Mutations in a minibinder against RNA polymerase sigma-70 factor from Bacillales

Target sequence: MRELMRLYGDYLTRLAYVYVKNWSNAEDIVQDVFIKYFSAQQYRGEASVKTYLAKMTIHKSCDHLRSVKNRLRILENFWKSKKDTMPSSEQQTLKKLEQHAIAKAVLALPIKYREVIVLFYYEELTSLEIATLLDTSENTIKTRLRRGRQLLKTSLSELNLRGDFL

Starting binder sequence: MSERYSFEEAYEFMLRAMKSFVRYNGSPAYEDAYREEFEEDFSEFVSALKEKGKEEISFEDVMMFLIAFFLQYVSADELEAFFRSYFGR

Predicted complex (target, then binder):
Amino acid sequence: MRELMRLYGDYLTRLAYVYVKNWSNAEDIVQDVFIKYFSAQQYRGEASVKTYLAKMTIHKSCDHLRSVKNRLRILENFWKSKKDTMPSSEQQTLKKLEQHAIAKAVLALPIKYREVIVLFYYEELTSLEIATLLDTSENTIKTRLRRGRQLLKTSLSELNLRGDFL
Amino acid sequence: MSERYSFEEAYEFMLRAMKSFVRYNGSPAYEDAYREEFEEDFSEFVSALKEKGKEEISFEDVMMFLIAFFLQYVSADELEAFFRSYFGR
Repeated sequence: MRELMRLYGDYLTRLAYVYVKNWSNAEDIVQDVFIKYFSAQQYRGEASVKTYLAKMTIHKSCDHLRSVKNRLRILENFWKSKKDTMPSSEQQTLKKLEQHAIAKAVLALPIKYREVIVLFYYEELTSLEIATLLDTSENTIKTRLRRGRQLLKTSLSELNLRGDFL
Repeated sequence: MSERYSFEEAYEFMLRAMKSFVRYNGSPAYEDAYREEFEEDFSEFVSALKEKGKEEISFEDVMMFLIAFFLQYVSADELEAFFRSYFGR
């Protein structure tokens, strides 16, 4: 367990963060992935343990997003928000560090473009490797990369224009 | 809340919220892409309700839809901050 966590823990955490956009939740998801992987004892000579763990991480990240319990908690907080309760300034400072213009623009992409942009440019996977990871065609990945790049170009151009006027 | 919405009223309410969210999240260039996802998700949502014989949507169900949709783009804390801004809470 500790050897795989050292080899892949940071990579898997960055991958989970692409979906859940919260480091604590991303770390918890990756911990659960390793617990499930070792408790299920399912490793039986798959070609890449890295790819297998990455697929599990993506699946659990999507499950986190779809969690009915998490959504109900948010709804309950909405009804209780008559109190003026703000996130701490420390949390806001951490959010500002994550809001560099390029990083913010990438993280605001719809998930289907965000995931391929991050995997291609930041994790340096090929289009074919991304297609295998996401269980889709290489042609689909290339199309999503093309559209993702165009969305980013437009977004960054608009931020620069607005910055020039401030 | 016991408020009820027709599908058309729910669509308009949710679409306004989605457009405001795109601006709040700093992503006005992405509005068309967000709308594509919204239209697909809303169509599936309505189809599921119609299969159950429902002709109206509760405010709670509207909010659960919006929460599920927006969590694809932001953390829960960021979403709660948006709701405070948008709903005046």

All structures and binding effects described here are computed, and none has been measured.

Variant 1. R89Y ranks worse than the starting design, which remains the current lead. R89, the binder's last residue, lies in a loop and only grazes target F78 and W79. Tyrosine might seem a suitable partner for these aromatic rings, but the variant cannot be placed reliably on the target. The weak original contacts do not explain this.

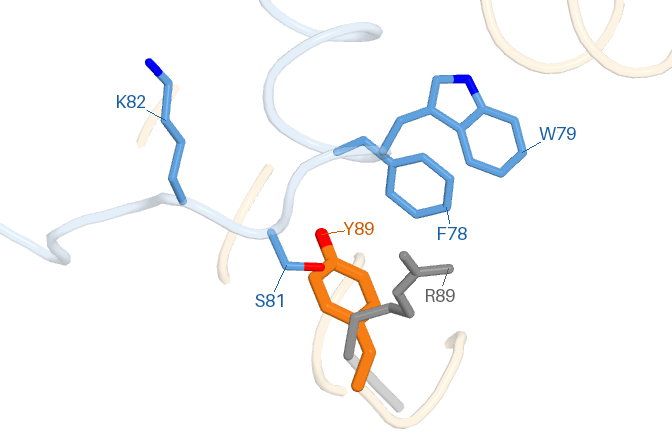
R89Y near target F78 and W79, with the old side chain in gray, the new one in orange and target residues in blue. In every panel, a dashed line is a polar contact in that particular model; the description keeps to bonds found in a majority of the models.

Variant 2. S27F is predicted to strengthen binding. In the loop before binder helix 2, serine only brushes target A108, whereas phenylalanine lies against target K104, A105 and A108. The ring probably covers a nonpolar patch formed by the alanines and the lysine's hydrocarbon stem. Elsewhere, binder E37 adds packing with target K112, while binder L79 loses target I74. This variant becomes the current lead.

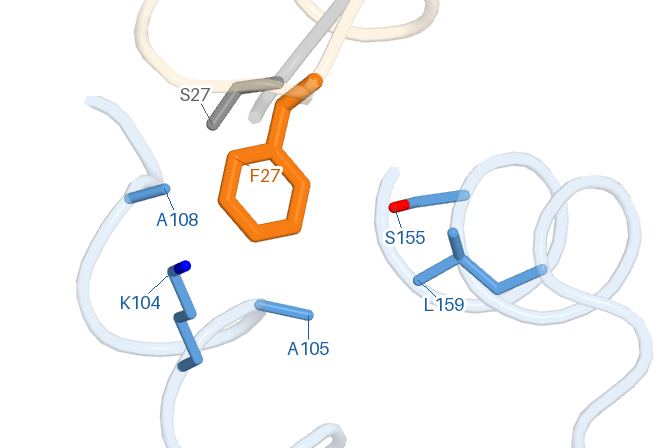
S27F beside target K104, A105 and A108.

Variant 3. Y73F ranks better and joins S27F in the current lead. At the end of binder helix 3, both residues contact target P110 and make a backbone hydrogen bond to target K21, although phenylalanine gives up the contact with target L109. The tyrosine hydroxyl has no evident partner, so removing it may spare the cost of burying a polar group.

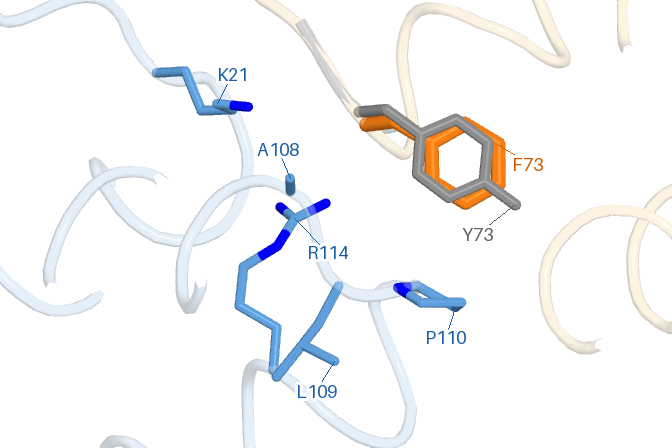
Y73F with target K21, L109 and P110.

Variant 4. M64D is expected to reduce affinity and is discarded. From binder helix 3, methionine rests against target R71, L72 and L75. Aspartate meets target R73 instead, and the binder shifts: its M63 loses target L75 and F78, and its I67 trades target R71 for L72. A short, charged side chain seems a poor substitute for a flexible, nonpolar one among these leucines, even with arginines nearby.

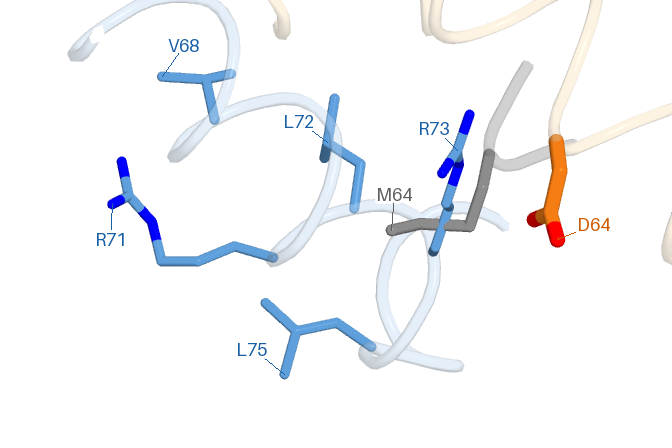
M64D among target R71, L72, R73 and L75.

Variant 5. F73W+F83V ranks far worse, leaving the current lead unchanged. Tryptophan keeps the contact with target P110, but its backbone hydrogen bond is to target R114 rather than K21. In binder helix 4, V83 still touches target F78, as phenylalanine did. The binder moves, losing contacts with target A105 and R71 and the one between its own E37 and target P110. Crowding by the larger ring or poorer coverage by valine could each be responsible.

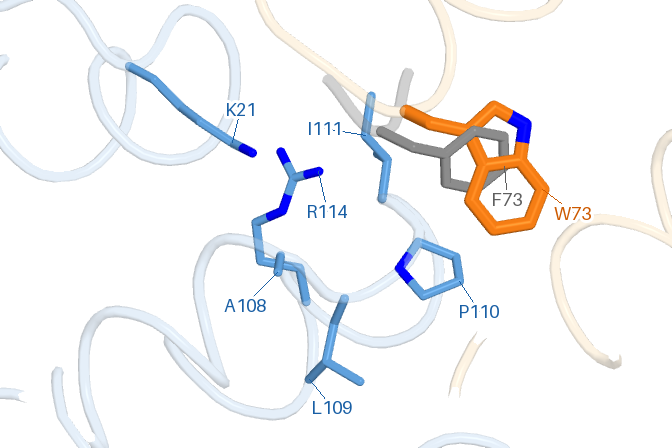
F73W with target K21, P110 and R114.

Variant 6. A33G+E37R is predicted to weaken binding greatly and is not kept. In helix 2 of the current lead, A33 nestles against target P110 and L151, while E37 touches P110 and forms a salt bridge with target K112. The variant has no dependable binding geometry. Glycine removes a packing methyl group and may loosen the helix, and arginine would set like charges together, but their effects cannot be separated.

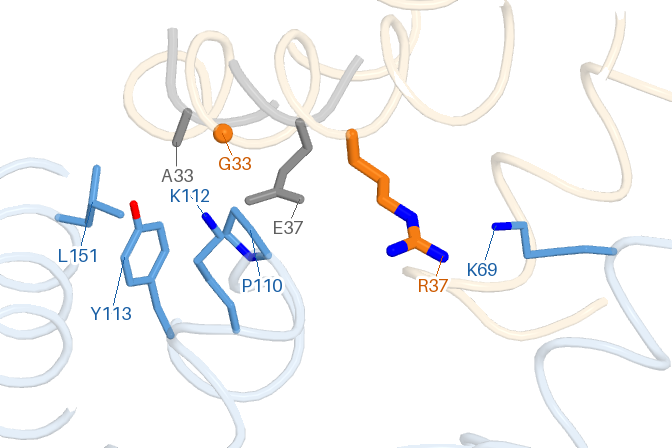
A33G+E37R near target P110, K112 and L151.

Variant 7. F73E ranks far worse, so phenylalanine stays. With the ring that lay against target P110 replaced by a carboxylate, the binder's position becomes uncertain. The site apparently favors a nonpolar surface, in keeping with the gain from Y73F, and neighboring target K21 and R114 do not seem to compensate for the charge.

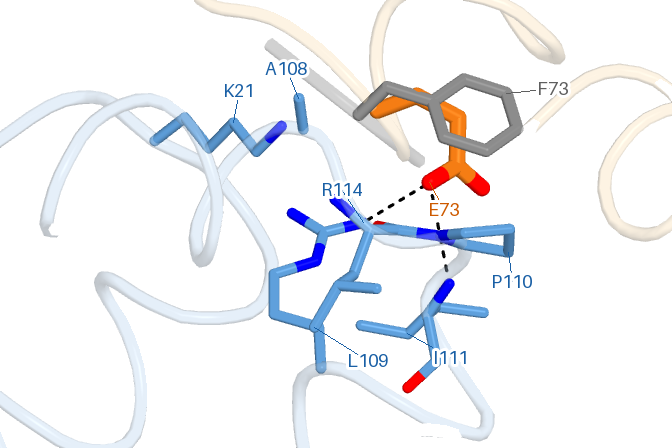
F73E near target K21, P110 and R114.

Variant 8. A33L is expected to reduce affinity sharply and is rejected. Alanine fits against target P110 and L151, whereas leucine keeps P110 but exchanges L151 for target Y113. Binder E37, one helical turn away, also loses P110. There is probably too little room for leucine where helix 2 approaches the target, so added hydrophobic bulk disturbs the fit.

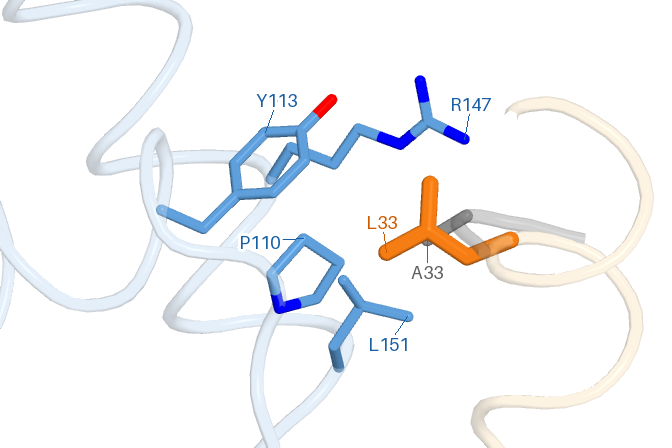
A33L among target P110, Y113 and L151.

Variant 9. M63T ranks worse and is not carried forward. Methionine in binder helix 3 spans target L75 and F78, but threonine reaches only L75, and binder R89 also loses F78. Threonine is shorter, more polar and less suited to a helix, and any of these properties could contribute.

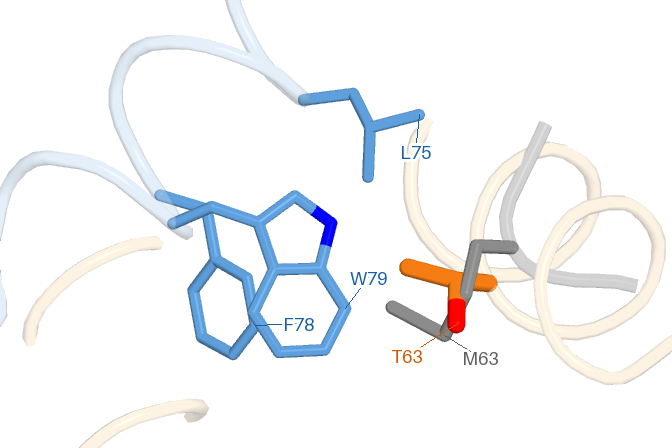
M63T beside target L75 and F78.

Variant 10. Q72F is predicted to weaken binding, and the current lead stands. Near the end of binder helix 3, glutamine contacts target I111 and makes a backbone hydrogen bond to target R114. Phenylalanine preserves both and also reaches target L65 and R66, while binder Y30 loses its packing with target A105. The added contacts may come at the expense of fit elsewhere, though the cause is unclear.

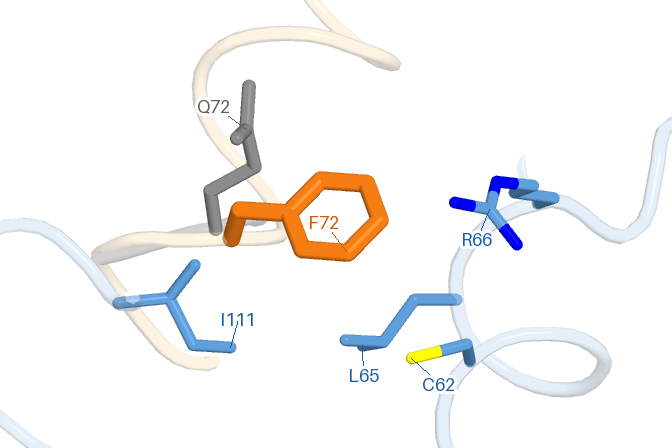
Q72F with target L65, R66 and I111.

Variant 11. E36F ranks worse and is set aside. The glutamate in binder helix 2 forms a salt bridge with target R147, whereas phenylalanine only skims target K112. Packing between binder Y30 and target A105 is again lost. The likely cost is the removal of a charge pair with little nonpolar burial in return.

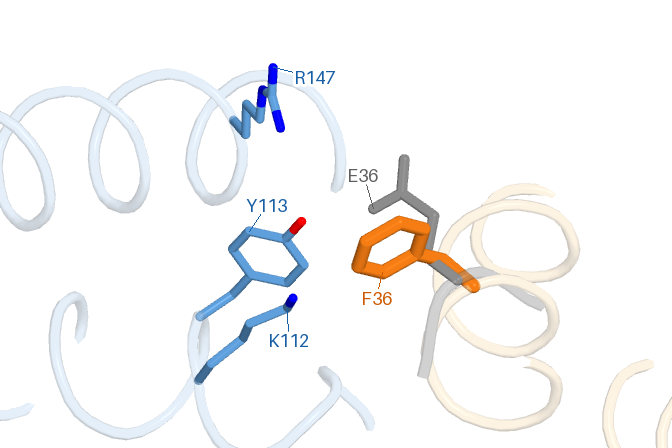
E36F near target K112 and R147.

Variant 12. With F27W+M63P, affinity is expected to fall steeply, and neither mutation is kept. In the current lead, F27 covers target K104, A105 and A108, and M63 meets target L75 and F78. The variant yields no trustworthy complex. Proline lacks a backbone amide hydrogen and could disrupt helix 3, while tryptophan might overfill its patch, but neither is tested alone.

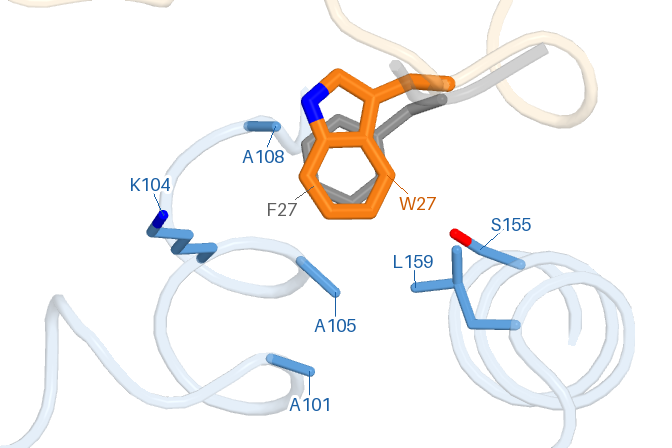
F27W beside target K104, A105 and A108.

Variant 13. F87L ranks worse than the current lead and is dropped. Both side chains contact target F78 from binder helix 4, so the contacts alone do not explain the difference. A broad aromatic face may complement the target's ring better than leucine does.

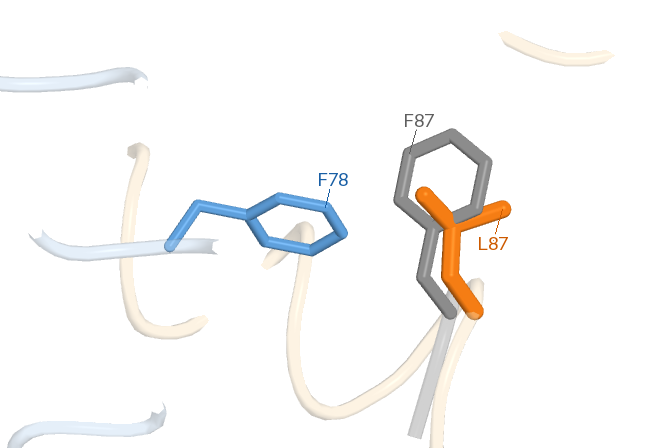
F87L next to target F78.

Variant 14. F59N ranks about the same, and the current lead is retained. Phenylalanine in binder helix 3 touches target W79, whereas asparagine has no lasting contact with the target. Binder M63 also loses target F78, and binder M64 loses target L75. The W79 contact thus appears dispensable, and losing F78 may not by itself account for the M63T result.

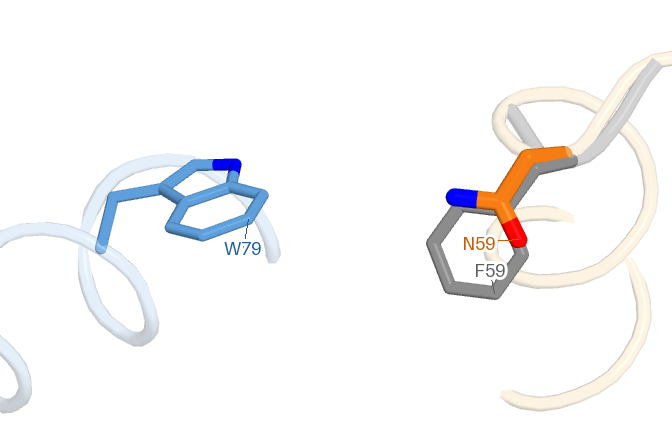
F59N near target W79.

Variant 15. I67T+S75N is expected to enhance affinity and becomes the current lead. In binder helix 3, threonine keeps isoleucine's contacts with target R71 and I74 but not L75. In the following loop, serine scarcely reaches target K21, whereas asparagine lies against it and hydrogen-bonds to its backbone. Binder M63 and R89 both lose target F78. The new hydrogen bond is a plausible source of the gain, but neither mutation can be credited alone.

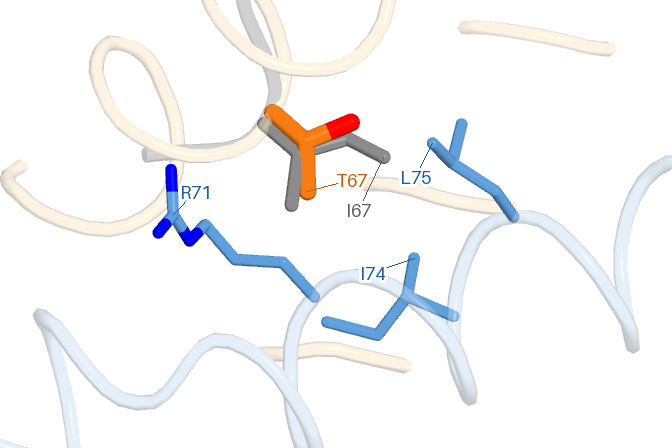
I67T with target R71, I74 and L75.

Variant 16. A68G ranks better and is added to the current lead. Alanine in binder helix 3 sits against target R71, which glycine touches only lightly. Meanwhile, binder F83 gains target L75 and binder R89 recovers target F78. Although glycine usually destabilizes helices, removing the methyl group may let the surrounding surfaces settle together more closely.

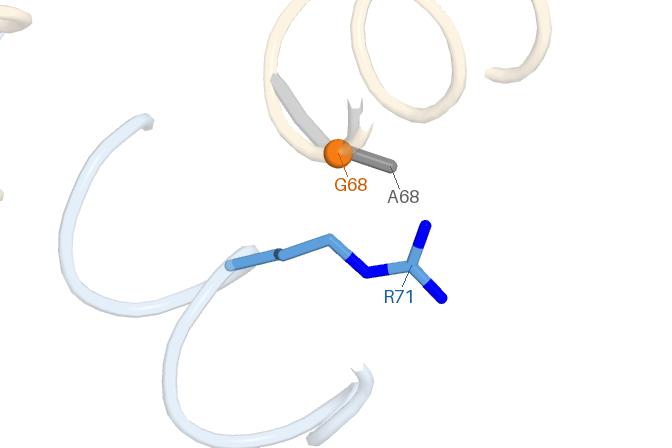
A68G beside target R71.

Variant 17. L79R+S85Q is predicted to weaken binding markedly and is discarded. Both positions lie in binder helix 4, where L79 contacts target I74 and S85 makes no consistent target contact. The variant cannot be positioned with confidence. Putting a charge against nonpolar I74 is the more obvious liability, although S85Q may also contribute.

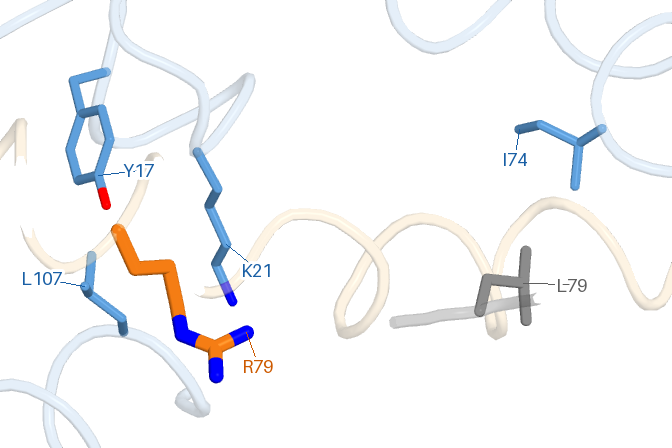
L79R near target K21 and I74, with the variant superimposed on the earlier design's pose.

Variant 18. P28A+V74L ranks far worse, and the current lead is unchanged. At the start of binder helix 2, proline grazes target E158 and R162, while alanine makes no sustained contact. In the loop after helix 3, valine and leucine both make only marginal contact with target K21. Binder Y34 and F73 gain packing with target A108 and L109, respectively, while binder Y30 loses its packing with target A105. These modest changes do not explain so large a drop, which might reflect altered local structure in the binder.

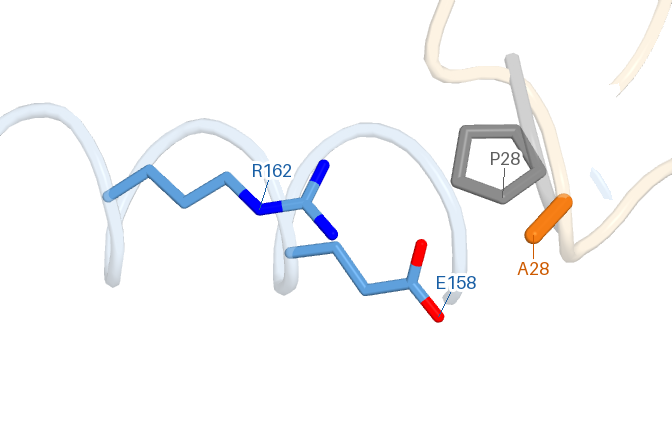
P28A near target E158 and R162.

The best design overall is variant 16, which carries S27F+I67T+A68G+Y73F+S75N. It ranks far better than the starting design, and its interface is predicted with confidence.

Final binder sequence: MSERYSFEEAYEFMLRAMKSFVRYNGFPAYEDAYREEFEEDFSEFVSALKEKGKEEISFEDVMMFLTGFFLQFVNADELEAFFRSYFGR

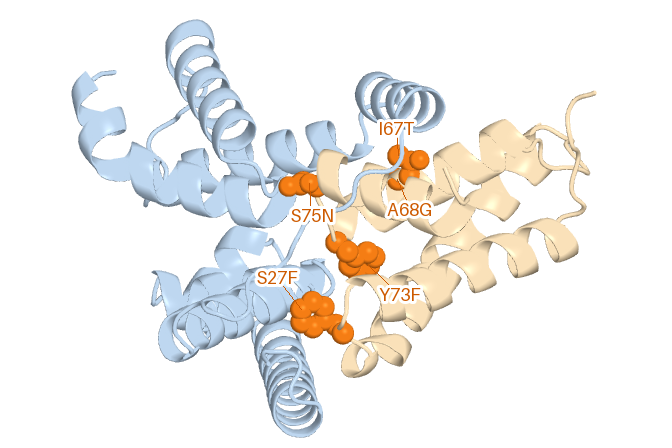
The final complex, with the target in pale blue, the binder in pale orange and side chains that differ from the start as orange spheres.

The predictions favor a binder that covers two largely nonpolar regions of this target. Around target A105, A108, P110 and L151, they favor phenylalanine at binder positions 27 and 73 and a small alanine at 33. Binder Y30 and Y34, never varied here, hydrogen-bond to the target backbone in this region. At its border, the modelled interface suits acidic residues at binder positions 36 and 37, facing target R147 and K112.

Along target R71, L72, I74, L75 and F78, the predictions favor methionine at binder positions 63 and 64, glycine at 68 and an aromatic ring at 87. Binder L79 and F83 also meet this surface, though they are varied only in pairs with other positions. Threonine at 67 is favored together with asparagine at 75, which bonds to the backbone of target K21.

The computed results argue against acidic residues at binder positions 64 and 73, extra bulk at 33, and aromatic replacements at 36, 72 or 89. Proline within helix 3 and arginine at 37 or 79 are also suspect, on the weaker evidence of paired mutations.